A glutamate flanked by two other acidic residues in a loop was the most distinctive feature of the site on the target, a tRNA-binding domain-containing protein from Dictyostelium. The binder was a helical miniprotein of 84 residues. All structures and effects were computed, and none was measured by experiment.

Target sequence: MELPTTPEEIDIEDFFKVDLRVAKVIDAQHVEKANKLLKLTLDLGLKKVKPQPQVEQKSPEENINTTTTTEELKPTVESQVTESPVQPERDIRTVFSGIKAYYSPEQLIGKNVIYCANLKKRTMKFGVSEGMVLCASDEEGKKVLYTTTDDGSEPGMRVF

Starting binder sequence: SEFDKLMDKALALYRIALKKVKRKIREVEAKGGDKEALEKLYAIWYRLFEKFLYIKMVADDESDYEEVKDIAKEFREYAKLLDQ

Round 1 tried Tyr14Leu in the binder's helix 1, where the tyrosine hydrogen-bonded to the backbone of target Glu139. The mutation was predicted to render the binder less potent. Leu14 found no steady partner, and binder Leu18 also lost its contact with Glu139. Leucine lacks the tyrosine's reach and hydroxyl, which probably held this helix against the acidic loop.

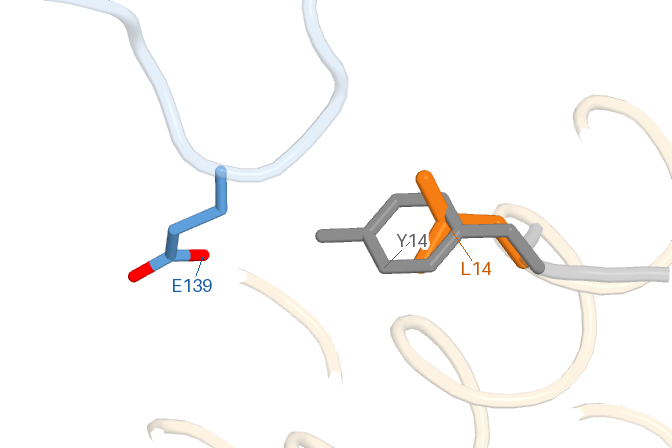
Tyr14Leu near target Glu139, with the old side chain in gray, the new one in orange and the target residue in blue. In every panel, a dashed line is a polar contact in that particular model; the text follows the consensus of the predictions, so the two can differ.

Round 2 paired Val58Tyr, at the end of helix 2, with Ala59Tyr in the following loop. The valine lay against target Arg122, while the alanine had no stable contact. In this variant, modelled binding was stronger than in the starting design, and both mutations were kept. Tyr58 packed against target Arg122 and Met132 and made a backbone hydrogen bond with Arg122, as Tyr59 did with target Lys36. The larger side chains may have filled out the interface, though their contributions were not separated.

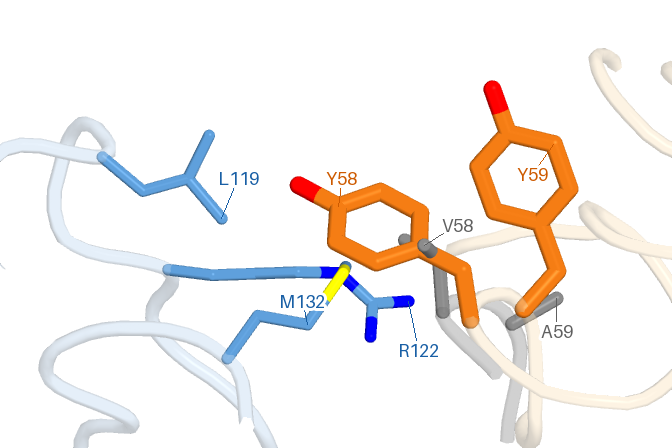
Val58Tyr and Ala59Tyr, with target Leu119, Arg122 and Met132.

Round 3 made Trp45Arg in helix 2, where the tryptophan leaned on target Glu139 and hydrogen-bonded to it. The mutation seemed to help predicted binding and was carried forward. Arg45 formed a salt bridge with Glu139, suggesting that a positive charge suited the acidic loop better than a neutral ring.

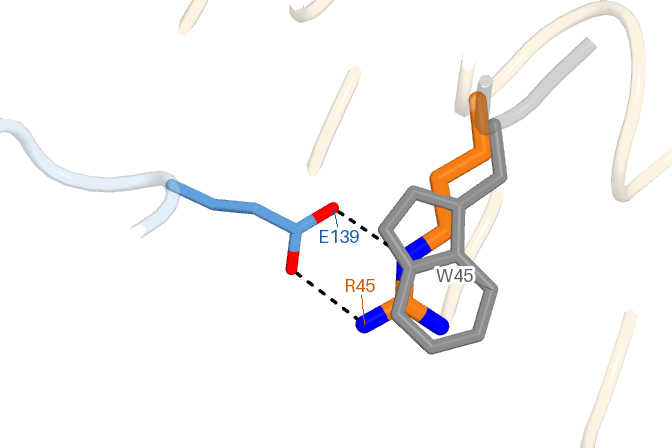
Trp45Arg beside target Glu139.

Round 4 tested Glu74Gln in helix 3, at a residue that only grazed target Met1. Against the best design so far, the variant tied on predicted affinity and was set aside. Gln74 made no lasting contact, so the charge here probably mattered little.

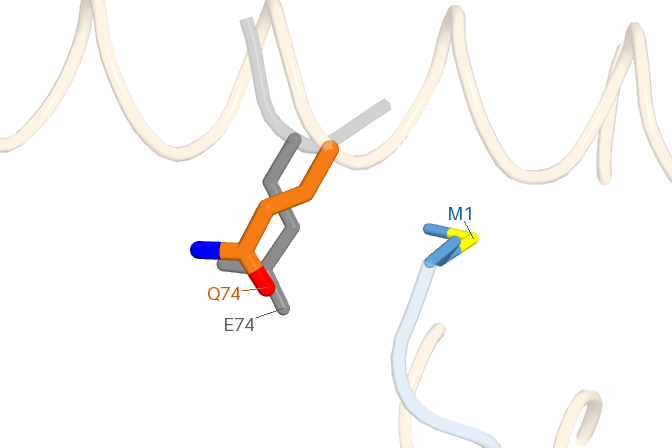
Glu74Gln near target Met1.

Round 5 combined Met57Tyr, Tyr59Trp and Glu77Lys. Met57 rested on target Gly98 and Ile99, Tyr59 by then only brushed target Lys36 and Arg122, and Glu77 lay against target Met1. The mutations left predicted potency about the same and were not kept. Tyr57 hydrogen-bonded to target Tyr102 and Ser137, while Trp59 and Lys77 retained their predecessors' contacts. Binder Tyr58 and Tyr78 lost some packing, which may have offset the new bonds.

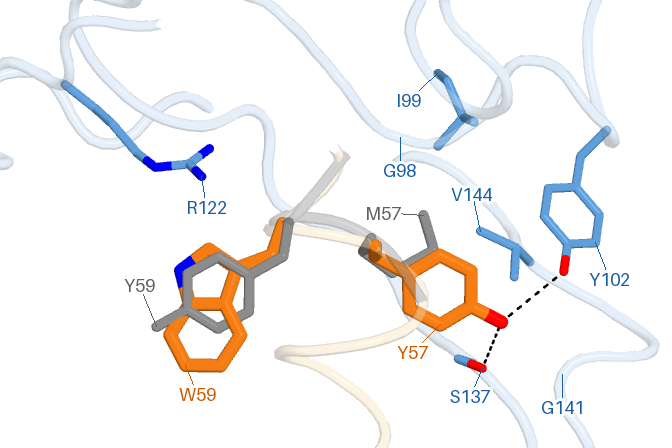
Met57Tyr and Tyr59Trp, with target residues including Gly98, Ile99, Tyr102, Arg122 and Ser137.

Round 6 introduced Tyr78Leu in helix 3, where the ring covered target Met1 and Pro4. In this variant, computed binding was about as strong as in the best design so far, and the tyrosine stayed. Leucine reached the same residues, so a nonpolar side chain apparently sufficed.

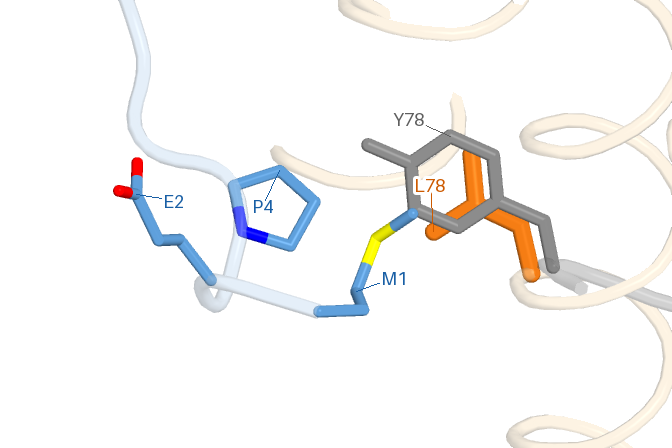
Tyr78Leu with target Met1, Glu2 and Pro4.

Round 7 brought together Met7Phe, Ile44Lys and Leu53Phe. Ile44 sat on target Pro4, while Met7 and Leu53 lightly touched target Lys36 and Ser137, respectively. The set seemed to hurt predicted binding and was dropped. Phe7 packed against target Lys36 and Phe53 against target Met132, but Lys44 scarcely met Pro4, and binder Phe49 lost target Ser137 and Asp138. Either a charge at a nonpolar contact or crowding by the new rings could have been responsible.

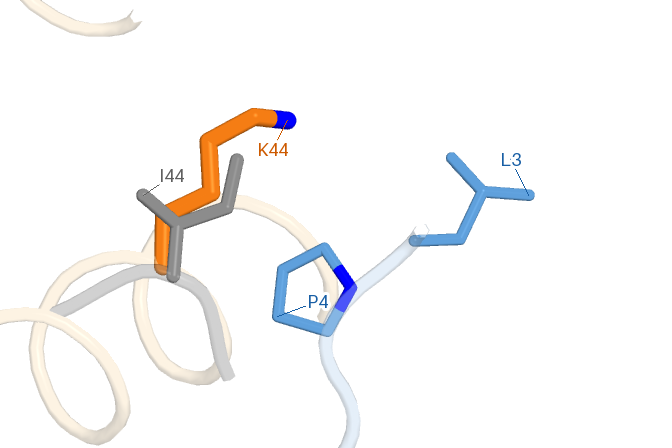
Ile44Lys near target Leu3 and Pro4.

Round 8 tried Tyr46Trp in helix 2, where the tyrosine rested against target Pro7. The variant drew level with the best design so far on predicted affinity and was not adopted. Tryptophan lay on the same proline, its larger ring apparently adding nothing useful.

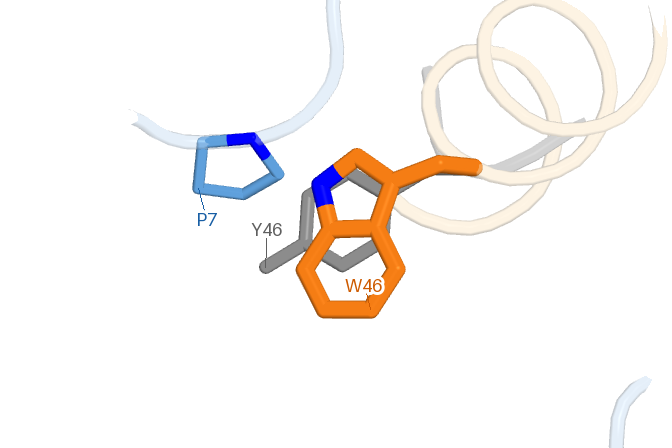
Tyr46Trp beside target Pro7.

Round 9 combined Glu50Ser, the reversion Tyr58Val and Asp60His. Glu50 had no steady partner, Tyr58 engaged target Arg122 and Met132, and Asp60 lay against target Lys36 and Leu37. The mutations rendered the binder neither more nor less potent in the prediction and were discarded. Ser50 stayed out of contact, Val58 kept only its packing with Arg122, and His60 skimmed that arginine. Binder Tyr59 gained target Leu37. Either Tyr58 was dispensable or the other changes made up for its loss.

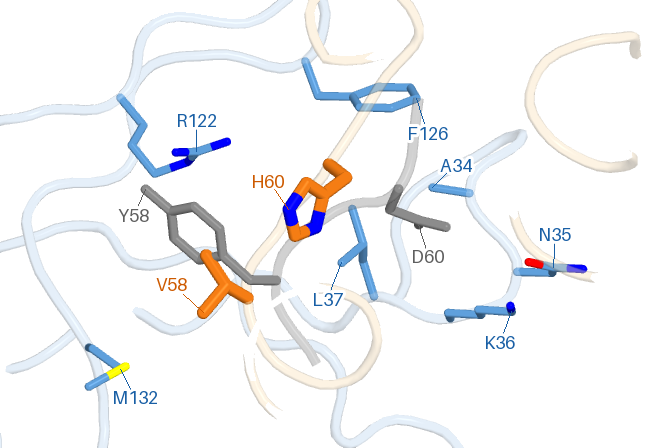
Tyr58Val and Asp60His, with target residues including Lys36, Leu37, Arg122 and Met132.

Round 10 tested Glu77Ile, at a helix 3 residue resting on target Met1. Modelled binding in this variant was about as strong as before, and Glu77 remained. Isoleucine also packed against Met1, suggesting that this contact did not depend on charge.

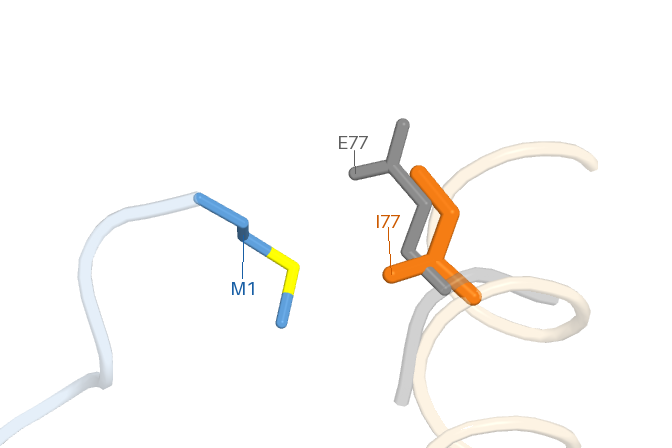
Glu77Ile beside target Met1.

Round 11 paired Glu39Asn, at a helix 2 position with no stable contact, with Leu81Ile in helix 3, where the leucine just reached target Leu3. The pair seemed not to matter for predicted binding and was left out. Asn39 remained unengaged, and Ile81 settled against Leu3, perhaps too peripheral a gain to count.

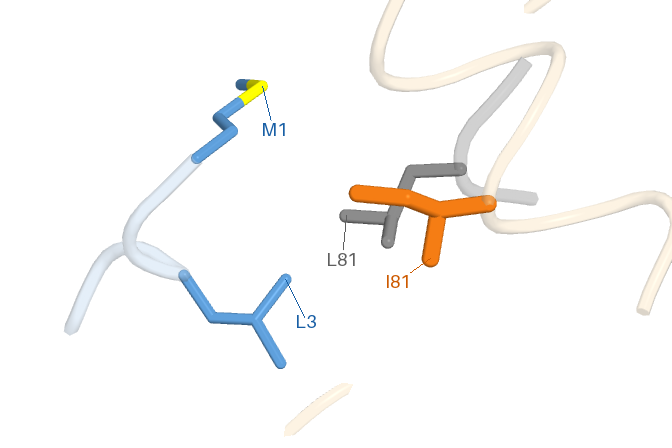
Leu81Ile with target Met1 and Leu3.

Round 12 made Lys22Val in helix 1 and Tyr46Glu in helix 2. The lysine grazed target Glu139, and the tyrosine covered target Pro7. Against the best design so far, the variant lost on predicted affinity and was rejected. Neither new residue held a contact, and the salt bridge from binder Glu62 to target Lys125 disappeared. Uncovering the proline and making the binder more negative near the acidic loop were both plausible causes.

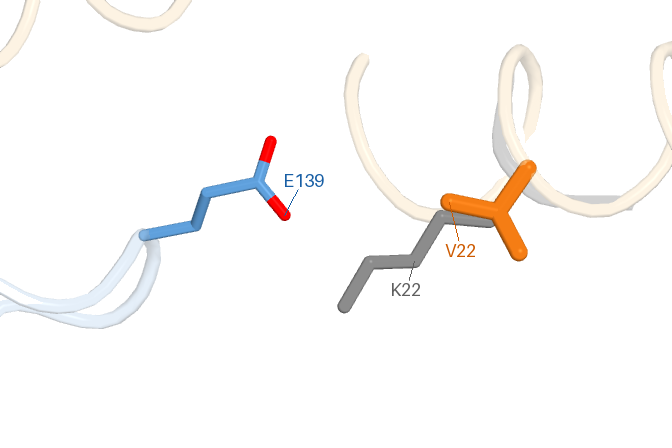
Lys22Val near target Glu139.

Round 13 introduced Phe49Thr in helix 2, where the ring stretched across target Ser137, Asp138 and Glu139. The mutation was predicted to make the binder less potent, so Phe49 stayed. Threonine made only glancing contact with Glu139 and was probably too small to cover this surface.

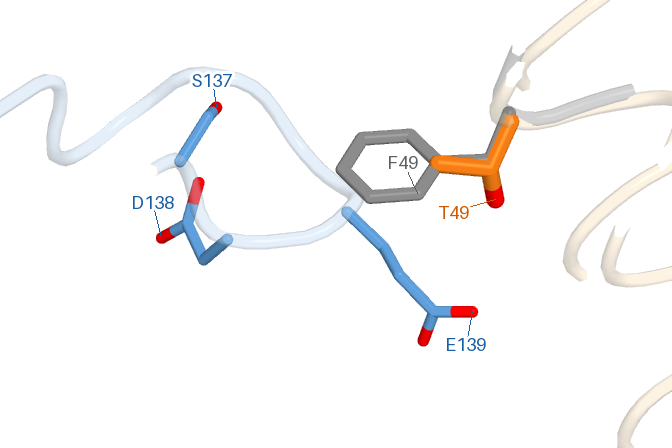
Phe49Thr with target Ser137, Asp138 and Glu139.

Round 14 joined Lys22Arg with the loop mutations Asp60Pro and Asp64Glu. Lys22 hardly reached target Glu139, Asp60 lay against target Lys36 and Leu37, and Asp64 formed a salt bridge with target Arg122. In this variant, computed binding was stronger than in the best design so far, and all three were kept. Arg22 formed salt bridges with target Glu139 and Glu140, Glu64 preserved the bridge to Arg122, and Pro60 only brushed that arginine. Binder Asp8 and Tyr59 gained contacts with target Lys36, while binder Ile55 lost its backbone hydrogen bond there. Better charge pairing and a stiffer loop may both have helped, but no mutation was tested alone.

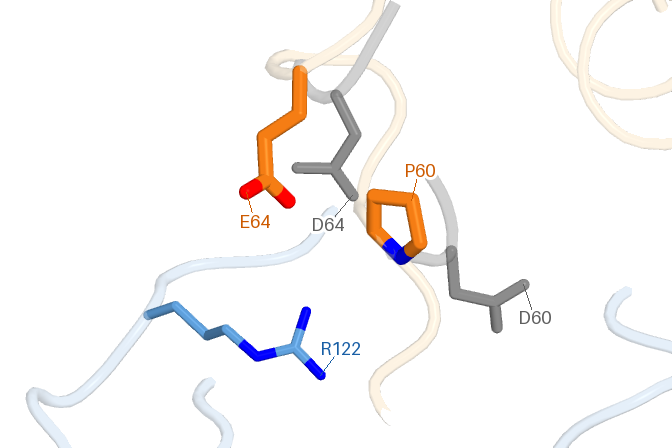
Asp60Pro and Asp64Glu near target Arg122, with the old binder laid onto the new pose.

Round 15 tried Pro60Phe, replacing the proline that skimmed target Arg122. The mutation seemed to make no difference to predicted binding, and Pro60 was retained. Phe60 packed against target Leu37, Gly98 and Met124, but binder Asp8 lost its salt bridge and binder Met57 left target Tyr102 and Val144. The gains and losses may have cancelled.

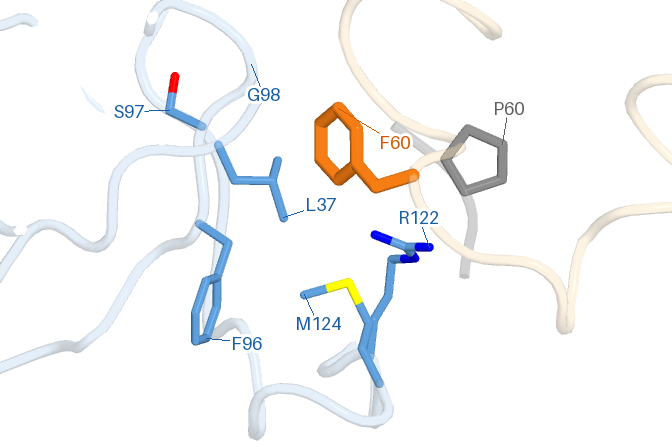
Pro60Phe, with target residues including Leu37, Gly98, Arg122 and Met124.

Round 16 tested Tyr59Gly. The tyrosine now rested on target Lys36 and Leu37 and made a backbone hydrogen bond with target Arg122. The variant fell behind the best design so far on predicted affinity and was dropped. Glycine kept the backbone bond but not the packing, which pointed to the missing ring, or a floppier loop, as the cause.

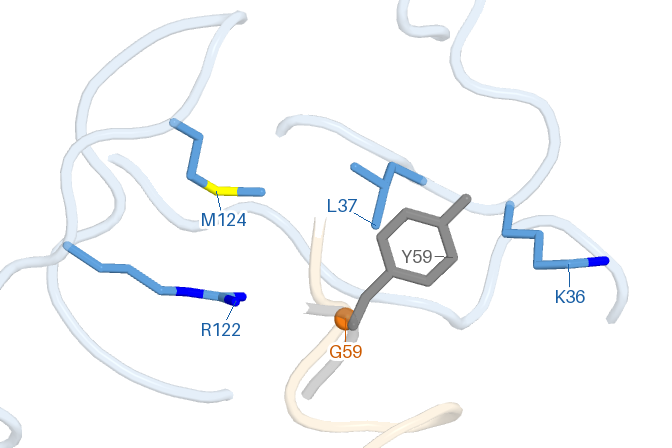
Tyr59Gly with target Lys36, Leu37, Arg122 and Met124.

Round 17 combined Tyr14Glu, Glu64Asn and Leu81Met. Tyr14 hydrogen-bonded to the backbone of target Glu139, Glu64 paired with target Arg122, and Leu81 grazed target Leu3. The mutations rendered the binder less potent in the prediction and were not kept. Glu14 scarcely touched Glu139 and Asn64 lost the salt bridge, although Met81 packed against target Met1 and Leu3. The lost polar contacts were the likely cause, consistent with round 1, and the acidic loop may also have repelled Glu14.

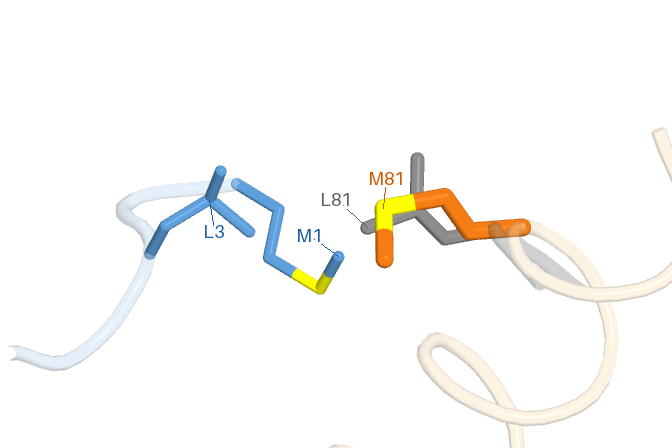
Leu81Met with target Met1 and Leu3.

The best design overall came from round 14 and carried Lys22Arg, Trp45Arg, Val58Tyr, Ala59Tyr, Asp60Pro and Asp64Glu. Its predicted binding was far better than that of the starting design, and its interface was modelled with confidence.

Final binder sequence: SEFDKLMDKALALYRIALKKVRRKIREVEAKGGDKEALEKLYAIRYRLFEKFLYIKMYYPDESEYEEVKDIAKEFREYAKLLDQ

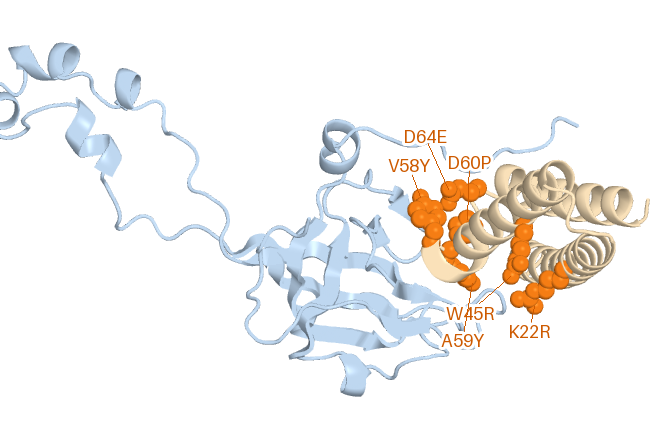
The final complex, with the target in pale blue, the binder in pale orange and side chains that differ from the start as orange spheres.

The predictions favored a binder that surrounded the target's acidic loop at Glu139, using arginine at position 45 and probably 22, a hydrogen-bonding tyrosine at 14 and a broad ring at 49. Near target Lys36, Leu37 and Arg122, they favored an aromatic residue at binder position 59, with less certain support for tyrosine at 58. Acidic side chains at binder positions 8, 62 and 64 complemented target Lys36, Lys125 and Arg122, respectively, though none was tested alone. Target Pro4 and Pro7 appeared to suit a nonpolar residue at binder position 44 and a ring at 46.

The predictions disfavored leucine at 14, threonine at 49 and glycine at 59, along with combinations that put a charge at 14, 44 or 46. The tested changes in helix 3 and extra bulk at 60 brought no predicted gain, even where they added contacts.